# Mutating a minibinder against Plasmodium acylphosphatase

Target, Plasmodium acylphosphatase: MRISILSSFLFLLPKTKYLANKNYTRRQFTNYSKMIYKFDFEVFGKVQGVFFRKYTKLEADVLNIKGYVQNTDKNTVIGTAESENKESLDKFRNFLTNKGSPSSRIDKCLITNEKTTDVYSTNSFHIKR

Starting binder: SMSIAEQLYVIKRSLEIHFNLNQLKSKLKRVKKMKEKSEDIAIMKSSNIEFLEKLIKEREAAQ

All structures and effects on binding described here came from computational prediction, not from laboratory measurement.

1. The first mutant combined S to W at binder position 14 with S to F at position 47, and was predicted to worsen binding. Both serines had only grazed the target, S14 in helix 1 near target L13, P14 and V62, and S47 in helix 3 near target F9. Large aromatic rings may have been hard to accommodate there, but the mutant had no reliable pose to confirm this. The starting design remained the incumbent.

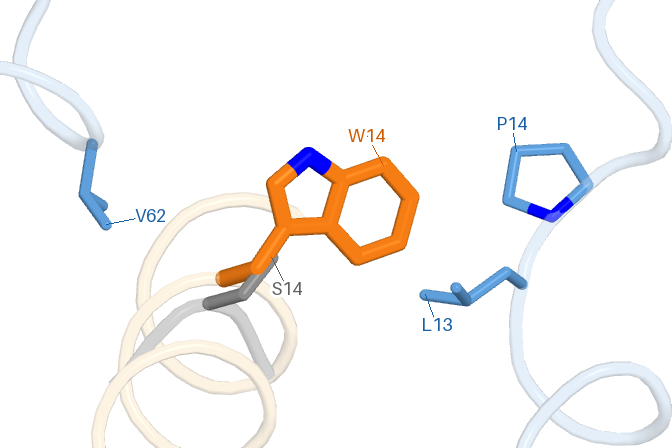
S to W at position 14, with the old side chain in gray, the new one in orange, and target L13, P14 and V62 in blue. In every panel, a dashed line is a polar contact in that particular model; some don't hold up in repeat predictions, and the text doesn't count them.

2. With R to V at position 13 and S to D at position 14, the modelled complex was far looser than the incumbent's. Binder R13, in helix 1, had formed a salt bridge with target E59, despite lying near the positive target K99. Valine could not keep that bridge, and aspartate brought a charge toward nonpolar target residues, so either could have been costly.

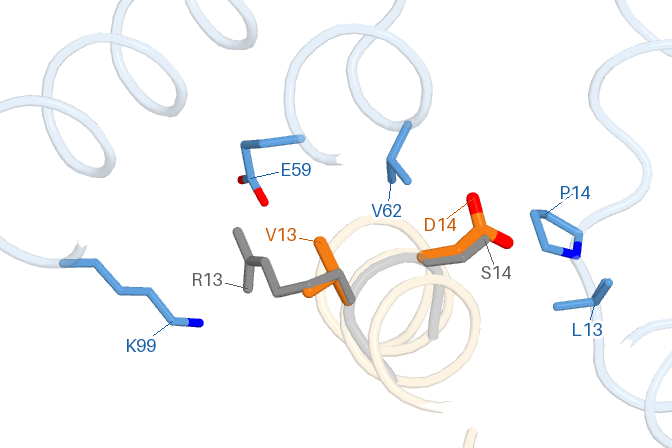
R to V at position 13 and S to D at position 14, overlaid on the earlier pose with target L13, P14, E59, V62 and K99.

3. For the mutant carrying R to K at position 13 and I to E at position 17, affinity was estimated to be much lower than the incumbent's. Lysine kept the positive charge, though with a shorter reach toward target E59. Binder I17, a turn further along helix 1, had rested against target V62 and L63, a greasy patch that probably suited glutamate poorly.

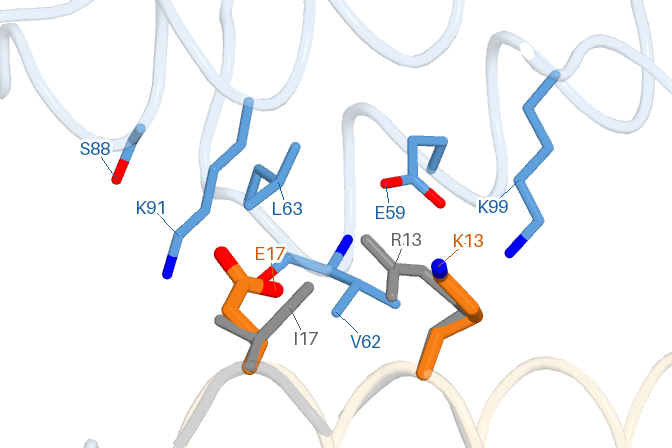
R to K at position 13 and I to E at position 17, overlaid on the earlier pose near target E59, V62, L63, K91 and K99.

4. Next came R to Y at position 13 and F to W at position 19, which together sharply worsened predicted binding. Tyrosine lacked the charge to pair with target E59. Binder F19, in the loop after helix 1, had leaned on target P14, where tryptophan's larger ring may have fitted less well.

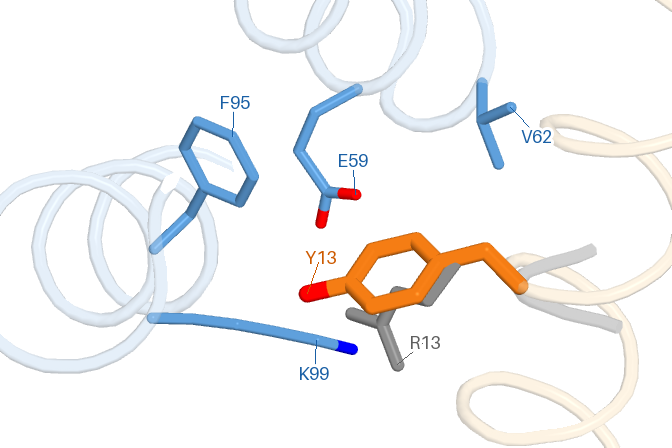
R to Y at position 13, superimposed on the earlier pose with target E59, V62, F95 and K99.

5. The binder bearing Q to I at position 7 and R to I at position 13 was expected to form a far looser complex than the incumbent. Its Q7, in helix 1, had lain against target I5 and L6 and hydrogen bonded to their backbone. Isoleucine offered nonpolar surface, but its side chain could reproduce neither those bonds nor the salt bridge to target E59.

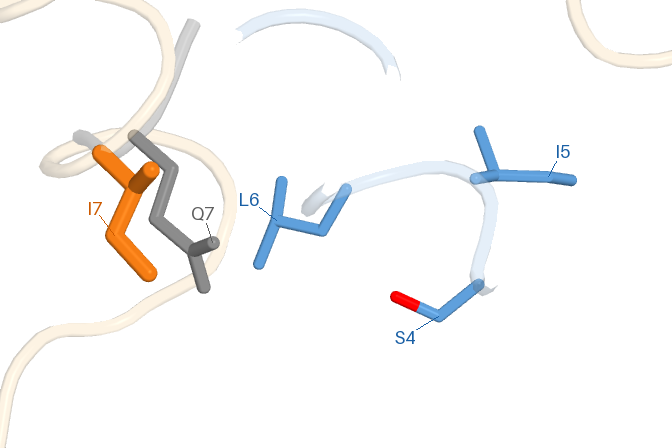
Q to I at position 7, beside target S4, I5 and L6.

6. The affinity of the mutant with V to I at position 10 and F to Y at position 19 was estimated to fall below the incumbent's. Binder V10 had touched target L58, and binder F19 had touched target P14. The mutations added only a methylene and a hydroxyl, suggesting that at least one site was sensitive to size or polarity, though no dependable pose showed which.

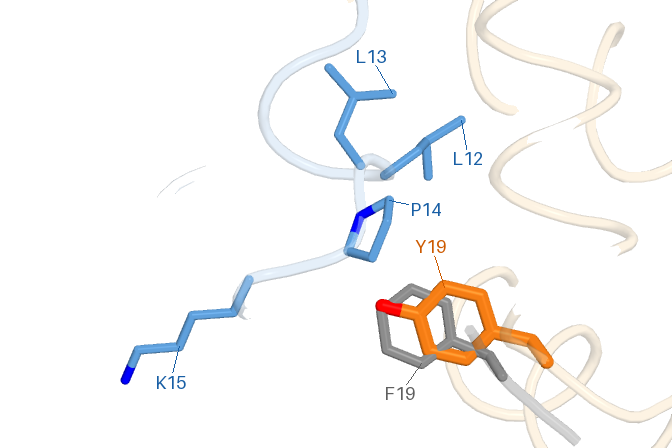
F to Y at position 19, beside target L12, L13, P14 and K15.

7. Pairing R to E at position 13 with N to I at position 48 was predicted to weaken binding. The charge reversal presumably turned attraction to target E59 into repulsion. Binder N48, in helix 3, had hydrogen bonded to the backbone of target S8 while contacting target F9 and L12. Isoleucine matched those nonpolar neighbours but could not supply the bond.

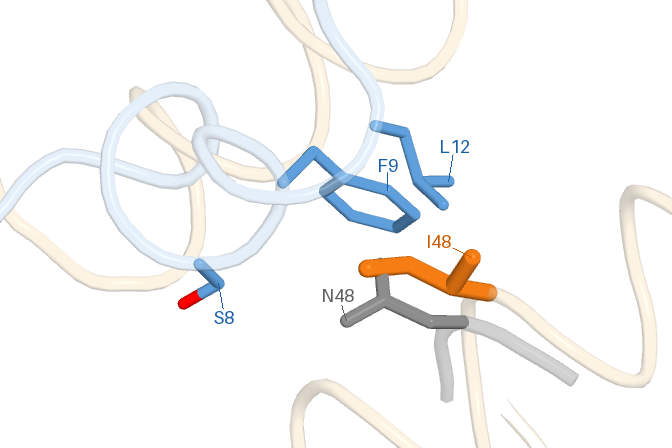
N to I at position 48, overlaid on the earlier pose with target S8, F9 and L12.

8. With Y to R at position 9 and F to Y at position 19, the computed complex was much looser than the incumbent's. Binder Y9, in helix 1, had nestled against target Y55 and L58 and hydrogen bonded to target E59. Arginine could in principle pair with that glutamate, but probably replaced the ring poorly. The new hydroxyl near target P14 may also have contributed.

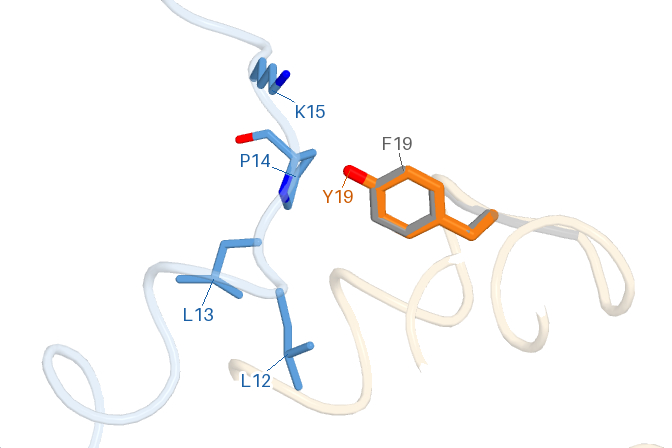
F to Y at position 19, superimposed on the earlier pose with target L12, L13, P14 and K15.

9. The mutant with R to I at position 13 and S to I at position 47 had an estimated affinity far below the incumbent's. It gave up the salt bridge to target E59, and any nonpolar contact offered to target F9 apparently failed to compensate. Like the preceding mutants, it could not be placed on the target with confidence, and the starting design stayed.

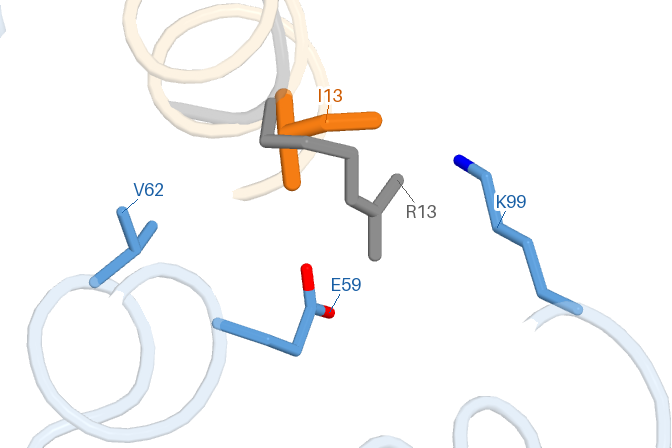
R to I at position 13, overlaid on the earlier pose with target E59, V62 and K99.

10. Next came S to E at position 47 and F to M at position 51, which greatly improved predicted binding and gave a new incumbent. Binder F51 had pressed against target F9 and binder S47 had brushed it, yet neither new helix 3 residue kept a stable contact with the target. The contacts of helix 1 shifted instead. Binder I11 traded target F9 for L12, binder R13 settled against target V62, and binder S14 hydrogen bonded to the backbone of target L12. Binder Q7 lost its bond to target I5 and its packing against L6. The pair may have let the target seat differently, but neither mutation could be credited alone.

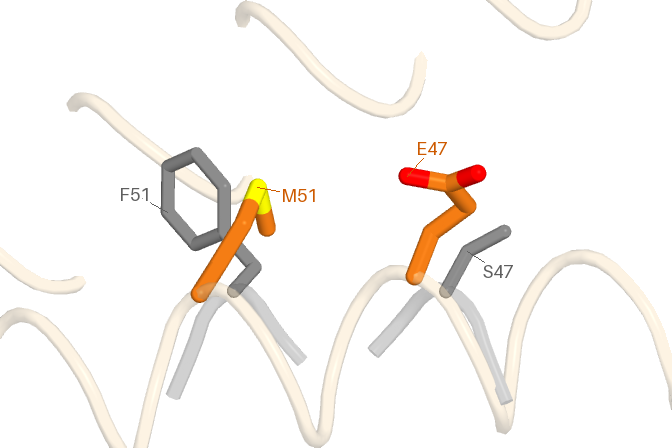
S to E at position 47 and F to M at position 51, with the old binder overlaid on the new pose and no target residue near enough to draw.

11. The complex with L to F at position 15 and F to R at position 19 was predicted to be far looser than the incumbent's. Binder L15 had contacted target L12, while binder F19 now covered target L12, L13 and P14. No reliable pose emerged, but crowding at position 15 or a charge against this nonpolar stretch could have explained the loss.

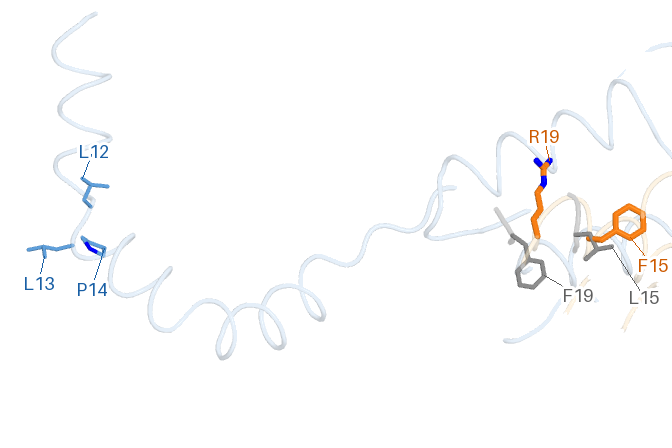
L to F at position 15 and F to R at position 19, beside target L12, L13 and P14.

12. For H to Y at position 18 with S to A at position 26, estimated affinity was higher than the incumbent's, and both mutations were carried forward. Binder H18, at the end of helix 1, had touched target P14 and hydrogen bonded to the backbone of target V62. Tyrosine preserved these interactions and also packed against V62, although binder S14 lost its bond to target L12. Position 26, in helix 2, made no lasting target contact before or after. The larger ring was thus the more plausible cause, though alanine might have steadied its helix.

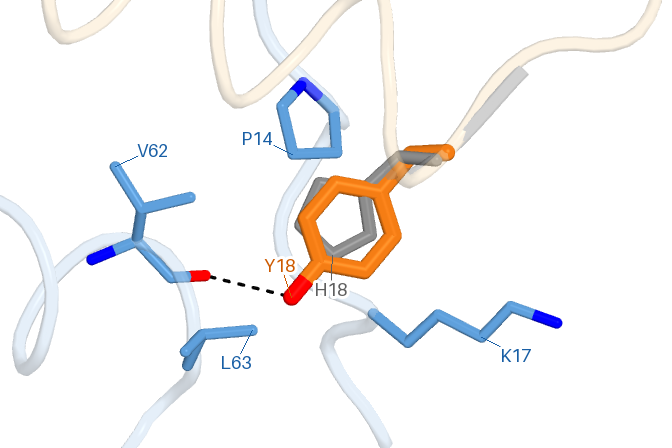
H to Y at position 18, beside target P14, K17, V62 and L63.

13. Restoring two starting residues, through Y to H at position 18 and E to S at position 47, was predicted to worsen binding. Histidine kept the backbone bond to target V62 but lost the packing against it, and the return of binder S14's bond to target L12 apparently did not compensate. Position 47 stayed out of steady contact, although an indirect effect remained possible.

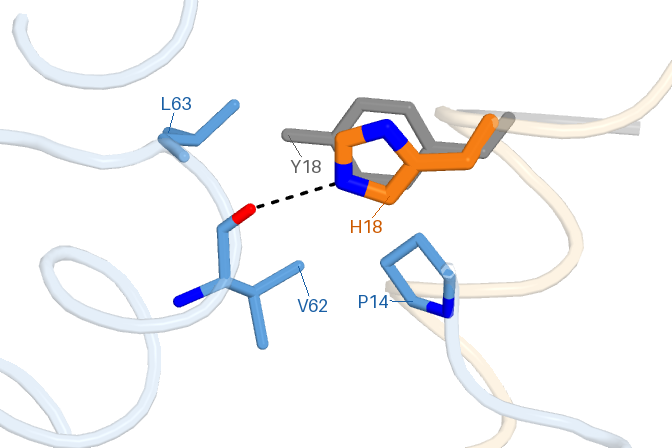
Y to H at position 18, beside target P14, V62 and L63.

14. The binder bearing E to K at position 6 and K to G at position 45 formed a much looser modelled complex than the incumbent. Binder E6 had made a salt bridge with target K54. Lysine still lay against target K54, Y55 and L58, but now set like charges together, and binder V10 and R13 lost contact with target V62. Position 45 only skimmed target F9 in either form. Repulsion was a likely cause, and glycine may also have destabilized helix 3.

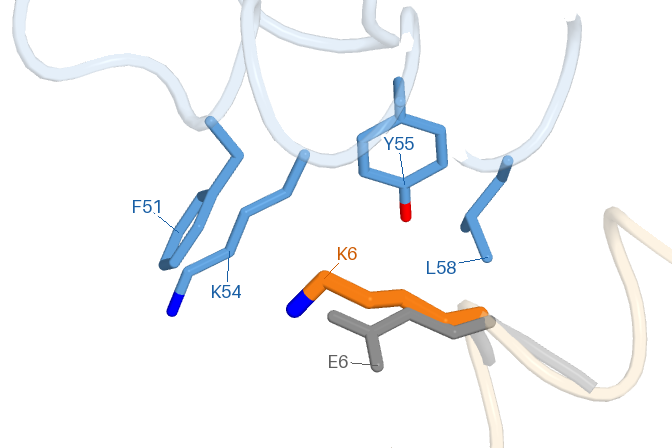
E to K at position 6, beside target F51, K54, Y55 and L58.

15. The mutant with R to E at position 13 and K to R at position 27 had a far lower estimated affinity than the incumbent. Glutamate again replaced the binder's partner for target E59 with a like charge. Binder K27, in helix 2, had lain along target F11 and L12 and hydrogen bonded to the F11 backbone, a fit that arginine's broader tip might have disturbed. The new pose was too uncertain to tell.

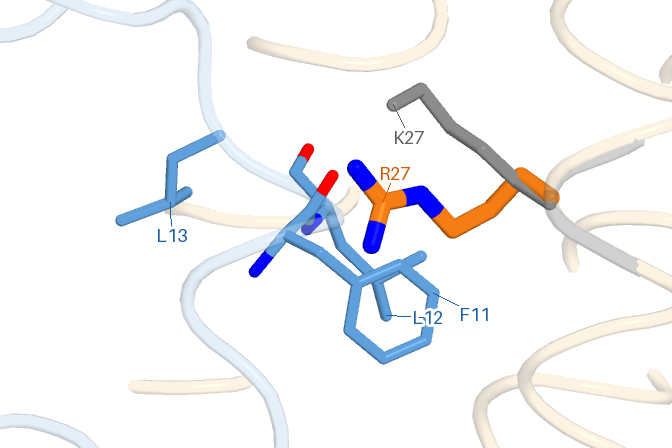
K to R at position 27, overlaid on the earlier pose with target F11, L12 and L13.

16. Combining Q to A at position 7 with Y to H at position 18 was predicted to weaken binding. Binder Q7 had packed against target I5 and hydrogen bonded to the backbone of target L6, whereas alanine scarcely reached either. Histidine again gave up packing against target V62. Among other shifts, binder I11 and M44 picked up target L6 and I5, respectively, apparently without making up the loss.

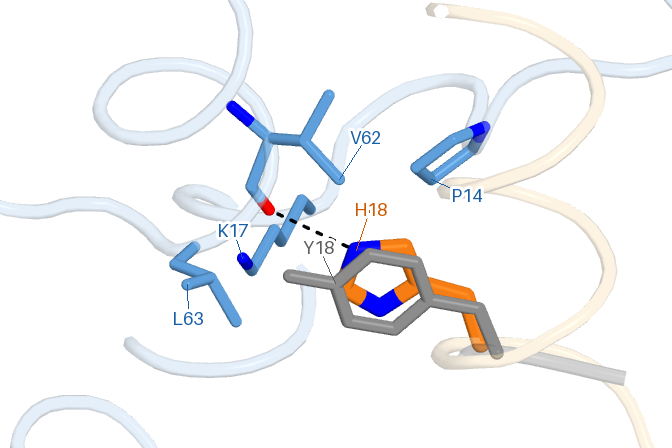
Y to H at position 18, with target P14, K17, V62 and L63.

The best design overall came from mutant 12 and was predicted to bind far better than the start. It carried H to Y at position 18, S to A at position 26, S to E at position 47 and F to M at position 51.

Final binder: SMSIAEQLYVIKRSLEIYFNLNQLKAKLKRVKKMKEKSEDIAIMKSENIEMLEKLIKEREAAQ

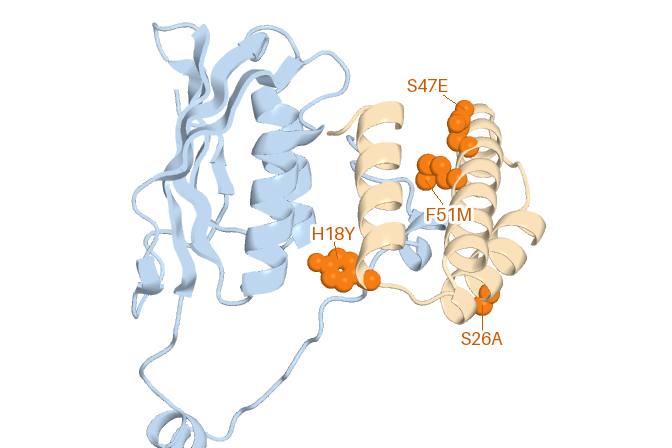
The whole final complex, with the target in pale blue, the binder in pale orange, and side chains that differ from the start as orange spheres.

The predictions favored a binder whose helix 1 complemented the target's charges, with an acid at position 6 facing target K54, and tyrosine at 9 and arginine at 13 facing target E59. They also favored nonpolar side chains at binder positions 10 and 17 against target L58, V62 and L63, and at 11, 15 and 19 against the target stretch from L12 to P14. Binder Q7, Y18 and K27 each combined packing with a hydrogen bond to the target backbone, while helices 2 and 3 covered target F9, F11 and L12. Binder E47 and M51 were favored as a pair, despite making no steady target contact.

The predictions disfavored mutants that replaced binder R13 or F19, reversed the charge at position 6, put charges against nonpolar patches, or removed the hydrogen-bonding glutamine at position 7. Because mutations always came in pairs, each of these single-position preferences remained an inference.